Target, a GIY-YIG domain-containing protein from Bacteroidota: MASVYILFSKKLNRYYTGSCLDLSQRLDEHLQGVYPDSFTSKATDWELFLHINDLAYQQARQIELHIKKMKSRTYIENLKKYEDIQTKLIMLYR

Starting binder, a nanobody (VHH): EVQLVESGGGLVKPGGSLRLSCAASGFTVSTFAMAWFRQAPGKEREFVSAIYIQGLPRYARSVKGRFTISRDNAKNSLYLQMNSLRAEDTAVYYCAASERNSIIATPENFYYWGQGTLVTVSS

The site on the target spans helical residues (Leu23, Ser24, Leu27, Asp28, Leu31), strand residues (Leu7 and Glu47 to His51) and a loop (Thr44 to Trp46). At the start, the binder's CDR2 touches both helix and strand, while its CDR3 makes backbone hydrogen bonds with target Trp46 and Leu48. Numbering runs sequentially along each chain and follows no antibody scheme. All structures and binding effects here are computed predictions, not experimental findings.

## Design 1: Tyr52Glu and Ile104Arg

With Tyr52Glu and Ile104Arg in place, the binder is predicted to far outperform the starting baseline. In CDR2, Tyr52 lies against target Leu27 and Leu48. Glu52 keeps Leu48, leaves Leu27, and both touches and hydrogen-bonds to target His51. In CDR3, Ile104 rests on target Leu31 and Thr44, whereas Arg104 stays on Leu31 and hydrogen-bonds to the Thr44 backbone.

Nearby, binder Gln54 moves its hydrogen bond from the backbone of target Phe49 to that of His51 and picks up Leu50, and binder Arg58 settles against target Leu27. Both new side chains seem to pair nonpolar contact with a useful polar tip, though their contributions cannot be separated. Both edits enter the baseline.

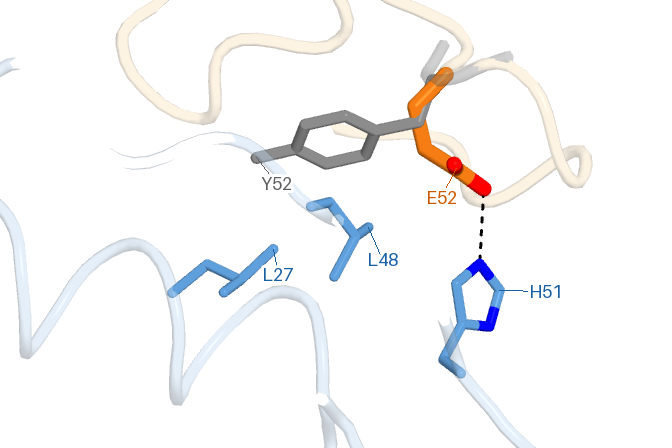
Tyr52Glu with target Leu27, Leu48 and His51, showing the old side chain in gray, the new one in orange and target residues in blue. Here and below, any dashes link polar atoms that lie close in one sampled model; the text counts only contacts that most of the models share.

## Design 2: Glu52Arg and Ser102Gly

Provided Glu52Arg and Ser102Gly are present, the binder's hold on the target is expected to loosen greatly. No reliable pose emerges, so only the old contacts offer clues. Arginine replaces the hydrogen-bond partner of target His51 with a longer, oppositely charged group. Binder Ser102 only grazes target Trp46 and Glu47, but glycine could make CDR3 too flexible. Either edit may be responsible, and neither is kept.

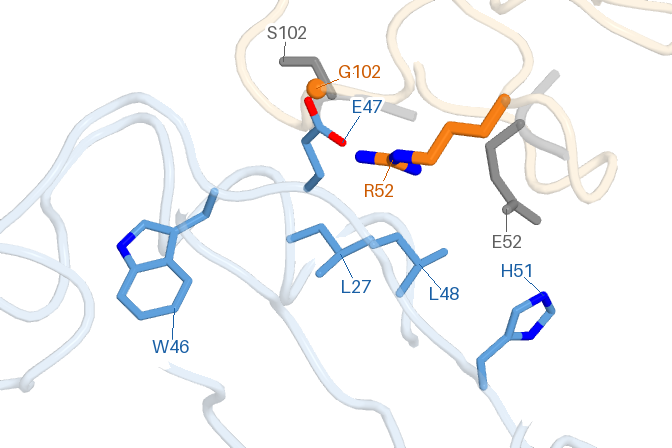
Glu52Arg and Ser102Gly with target Leu27, Trp46, Glu47, Leu48 and His51.

## Design 3: Asn101Tyr

The Asn101Tyr variant is predicted to leave the binder about as able to bind as the baseline. Binder Asn101 pairs backbone to backbone with target Leu48 and makes a further hydrogen bond to that residue's main chain. Tyr101 preserves the pairing and trades the further bond for packing against Leu48.

Target Ser24 loses its bond to binder Pro57 but gains one to Arg58, along with contact from Leu56. Binder Ile103 comes away from target Glu47. These exchanges appear to cancel, and Asn101 stays.

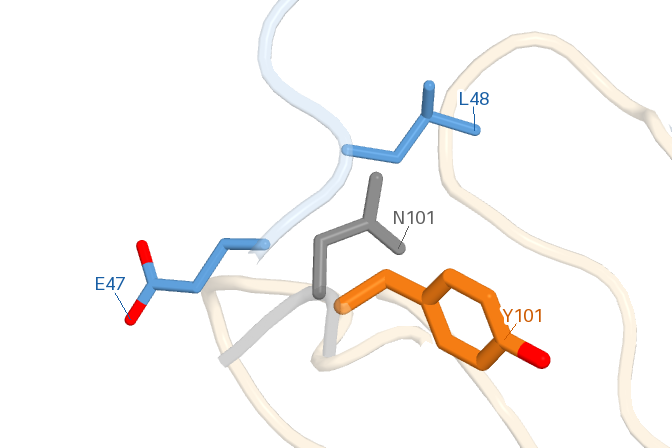
Asn101Tyr beside target Glu47 and Leu48.

## Design 4: Leu56Phe and Arg104Glu

As a result of Leu56Phe and Arg104Glu, much of the predicted affinity is lost. The complex cannot be placed with confidence. In the baseline, binder Leu56 meets target Leu23, a contact that a bulkier ring might disturb. At binder position 104, a carboxylate cannot donate a hydrogen bond to the target's Thr44 backbone as arginine can. The two effects are not separable, and the baseline stands.

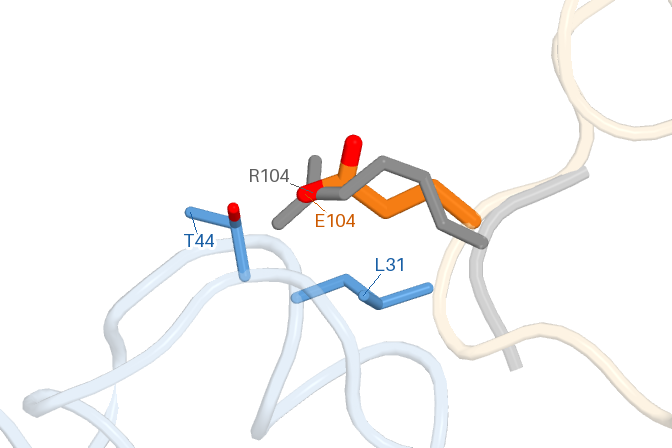
Arg104Glu, laid onto the earlier design's pose, with target Leu31 and Thr44.

## Design 5: Ile103Leu and Arg104Lys

Binding is computed for the variant carrying Ile103Leu and Arg104Lys, and the result is a large loss relative to the baseline. There is no dependable pose to inspect. In the baseline, binder Ile103 nestles among target Leu7, Leu27, Leu31, Trp46, Glu47 and Leu48, and its backbone pairs with Trp46. Leucine is similarly hydrophobic but branches farther out, which may spoil that fit. Lysine retains the charge of binder Arg104 but may miss target Thr44. This pair alone cannot tell the causes apart, and it is dropped.

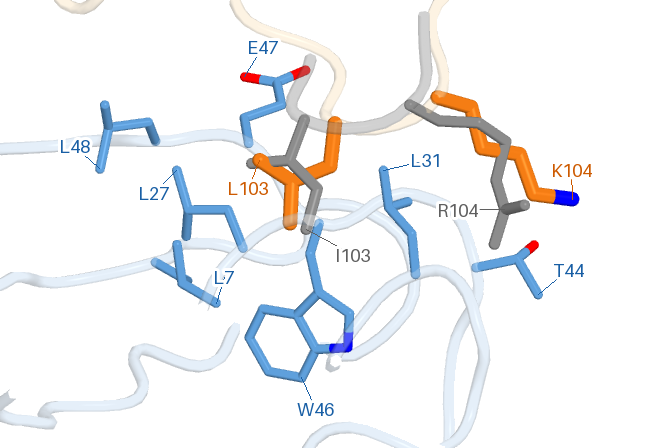
Ile103Leu and Arg104Lys among target Leu7, Leu27, Leu31, Thr44, Trp46, Glu47 and Leu48.

## Design 6: Arg104Lys

With only Arg104Lys in place, the binder roughly matches the baseline in predicted binding. Lys104 still leans on target Leu31 but lacks the bond to the Thr44 backbone, so that bond appears dispensable. This points to Ile103Leu, alone or in combination with the lysine, as the problem in design 5. Arg104 is retained.

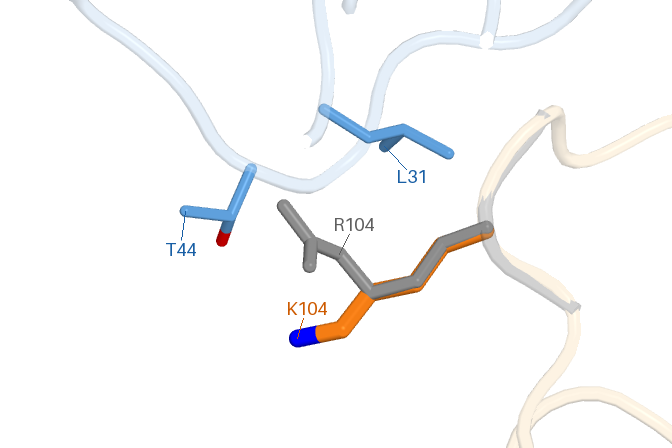
Arg104Lys next to target Leu31 and Thr44.

## Design 7: Ala33Leu

Provided Ala33Leu is present, the binder's hold is expected to tighten. This CDR1 position makes no lasting contact with the target as either residue, so the contacts do not explain the gain. The larger side chain might support the binding loops from within the nanobody. Leu33 joins the baseline.

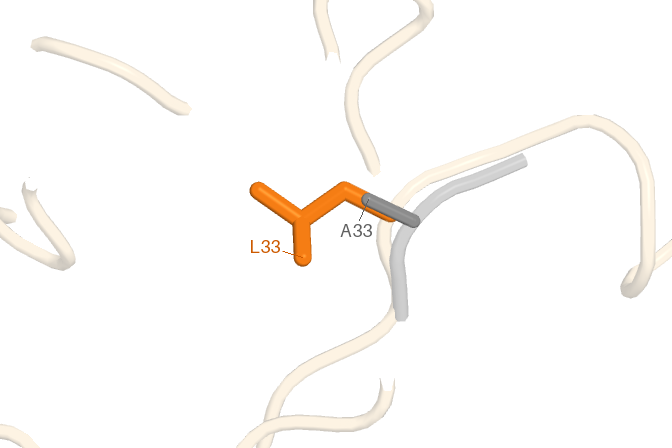
Ala33Leu, with no target residue near enough to draw.

## Design 8: Arg100Trp and Ser102Asn

The variant with Arg100Trp and Ser102Asn is predicted to leave the binder far less able to bind. Its placement on the target is uncertain. In the baseline, binder Arg100 lies along target Glu47 and forms a salt bridge with it, which neutral tryptophan cannot do. Binder Asn102 adds bulk where serine only brushes target Trp46 and Glu47. Lost charge pairing and crowding are both plausible, and neither edit carries forward.

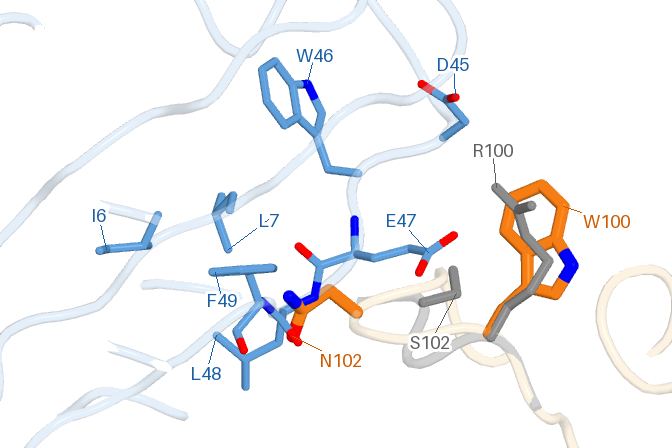
Arg100Trp and Ser102Asn, laid onto the earlier design's pose, with target residues including Asp45, Trp46, Glu47 and Leu48.

## Design 9: Leu56Thr and Ile103Phe

As a result of Leu56Thr and Ile103Phe, computed affinity falls steeply. No trustworthy pose is obtained. Threonine at binder position 56 offers target Leu23 a shorter, more polar partner, while phenylalanine may be too large for the space binder Ile103 fills among the target's leucines and Trp46. Either could account for the loss. The baseline is unchanged.

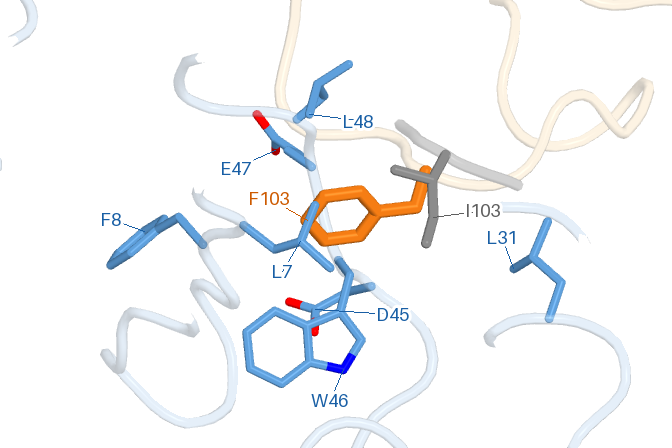
Ile103Phe, laid onto the earlier design's pose, with target residues including Leu7, Leu31, Trp46 and Leu48.

## Design 10: Gln54Leu

Binding is modelled for the Gln54Leu variant, and the result is a large loss against the baseline. Binder Gln54 contacts target Leu50 and His51 and hydrogen-bonds to the His51 backbone. Leu54 touches both, adds target Leu48, and has a backbone-mediated bond to His51. Binder Leu56 also gains target Leu48, and binder Arg104 packs against target Thr44.

However, binder Glu52 loses both its hydrogen bond and its packing with target His51. The likely lesson is that Glu52 and Gln54 engage this histidine together, and extra hydrophobic contact does not replace their polar arrangement. Gln54 stays.

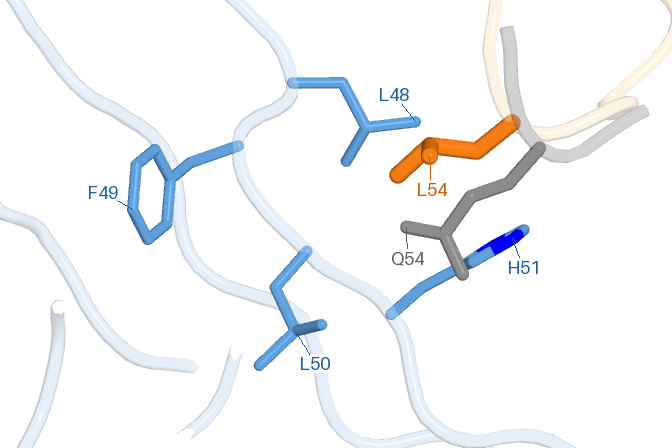
Gln54Leu alongside target Leu48, Phe49, Leu50 and His51.

## Design 11: Tyr111Asp

With Tyr111Asp in place, the binder is predicted to perform about as well as the baseline. Neither residue at this CDR3 position steadily touches the target. The salt bridge from binder Arg100 to target Glu47 disappears at no evident cost, which suggests that losing it is not enough to explain design 8. Tyr111 is kept.

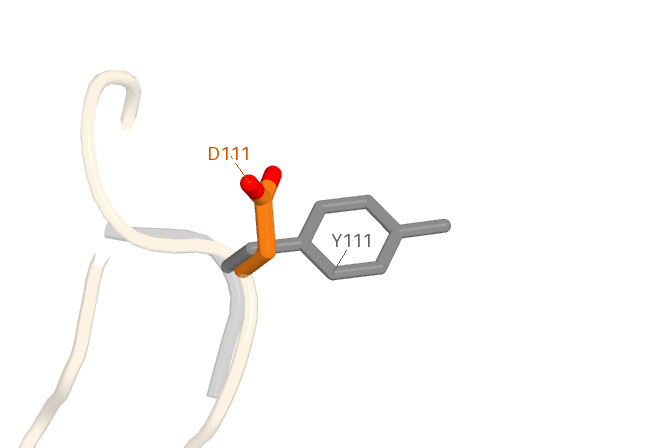
Tyr111Asp, with no target residue within drawing range.

## Design 12: Leu56Tyr and Ser102Gly

When Leu56Tyr and Ser102Gly are present, the modelled hold on the target loosens sharply. The pose is unresolved. Tyrosine brings a large ring and a hydroxyl to the binder's contact with target Leu23, and glycine may loosen the CDR3 stretch that pairs with target Trp46 and Leu48. An aromatic residue at 56 and glycine at 102 each appear in earlier losses, but neither is tested alone. Both edits are set aside.

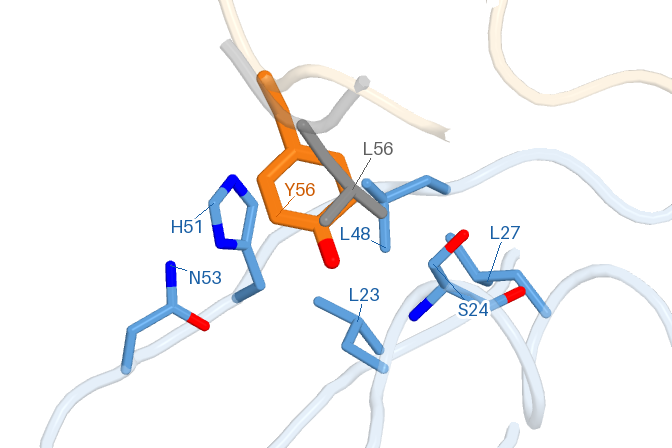
Leu56Tyr with target Leu23, Ser24, Leu27, Leu48, His51 and Asn53.

## Design 13: Ile53Thr

The Ile53Thr variant is expected to leave the binder about equally able to bind. Although it sits between binder Glu52 and Gln54, residue 53 has no persistent target contact in either form. Binder Arg100 gains a hydrogen bond to the backbone of target Asp45 without apparent benefit. The baseline stays as it is.

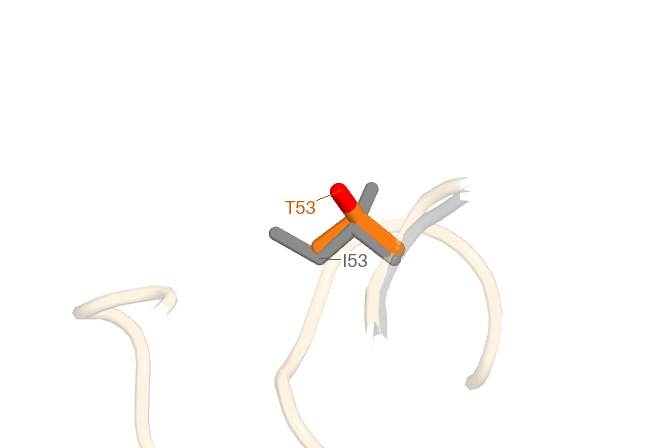
Ile53Thr, with no target residue close enough to show.

## Design 14: Leu56Val

As a result of Leu56Val, a great deal of predicted affinity is lost. Binder Leu56 reaches target Leu23 on the helix, whereas the shorter, beta-branched Val56 touches target His51 instead. A new bond from binder Arg100 to the target's Asp45 backbone does not compensate. This single edit suggests that leucine's reach and shape matter, in keeping with the losses for pairs containing phenylalanine, threonine or tyrosine here. Leu56 remains.

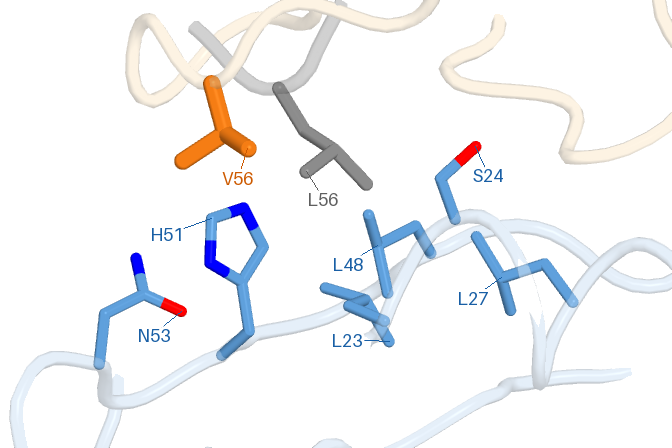
Leu56Val with target Leu23, Ser24, Leu27, Leu48, His51 and Asn53.

## Design 15: Ile53Thr and Ala105Leu

Binding is computed for Ile53Thr together with Ala105Leu, and the result is a gain over the baseline. Neither binder position holds a steady contact with the target before or after, so the interface offers no direct explanation. Since Ile53Thr alone changes little, the gain probably comes from Ala105Leu, by itself or with Thr53, perhaps through a steadier CDR3. Both edits are carried forward.

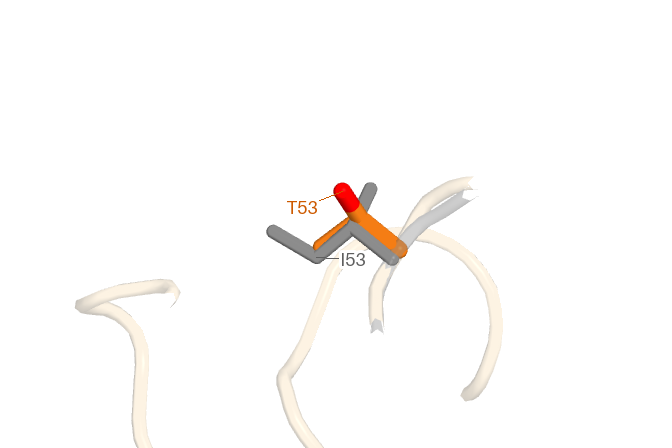
Ile53Thr, with no target residue near enough to appear.

## Design 16: Arg100Tyr and Arg104His

With Arg100Tyr and Arg104His in place, the binder is predicted to underperform the baseline. Tyr100 still lies against target Glu47 but exchanges the salt bridge for a hydrogen bond to the target's Asp45 backbone. His104 touches target Leu31 and Thr44 without arginine's hydrogen bond. Each lost interaction is expendable in an earlier design, so the cost may come from losing both, or from removing two positive charges near the target's acidic Asp45 and Glu47. Neither edit is adopted.

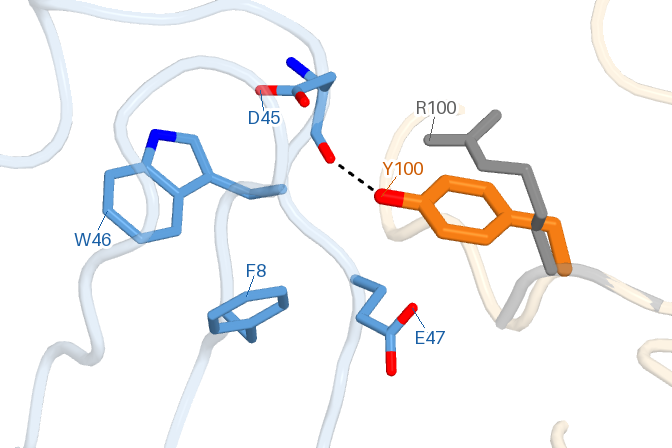
Arg100Tyr with target Phe8, Asp45, Trp46 and Glu47.

## The resulting binder

Design 15 ranks best overall and is predicted to bind far better than the start. It carries Ala33Leu, Tyr52Glu, Ile53Thr, Ile104Arg and Ala105Leu, and its interface is modelled with confidence.

Final sequence: EVQLVESGGGLVKPGGSLRLSCAASGFTVSTFLMAWFRQAPGKEREFVSAIETQGLPRYARSVKGRFTISRDNAKNSLYLQMNSLRAEDTAVYYCAASERNSIRLTPENFYYWGQGTLVTVSS

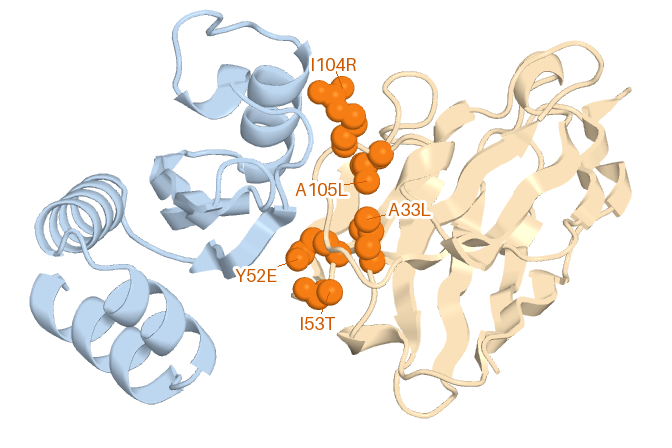
The whole final complex, with the target in pale blue, the binder in pale orange and side chains that differ from the start as orange spheres.

## What this target wants

In CDR2, the predictions favor polar Glu52 and Gln54 around target His51, with Leu56 reaching target Leu23. Binder Pro57 and Arg58, never edited, add a backbone hydrogen bond to target Ser24 and a salt bridge to target Asp28, respectively.

In CDR3, they favor Ile103 in the hydrophobic patch between the target's helix and strands, with backbone pairing from binder positions 101 and 103 to target Leu48 and Trp46. Position 101 accepts asparagine or tyrosine. A long, positive side chain, arginine or lysine, suits position 104 over target Leu31, and Arg100 suits the neighborhood of target Glu47. Leucines at binder positions 33 and 105 appear to help indirectly.

The clearest binder edits to avoid are Gln54Leu and Leu56Val, followed by Ile103Leu. On the weaker evidence of paired edits, the predictions also disfavor arginine at 52, aromatic rings at 56, 100 or 103, threonine at 56, replacing Ser102, and giving up the positive charge at 104.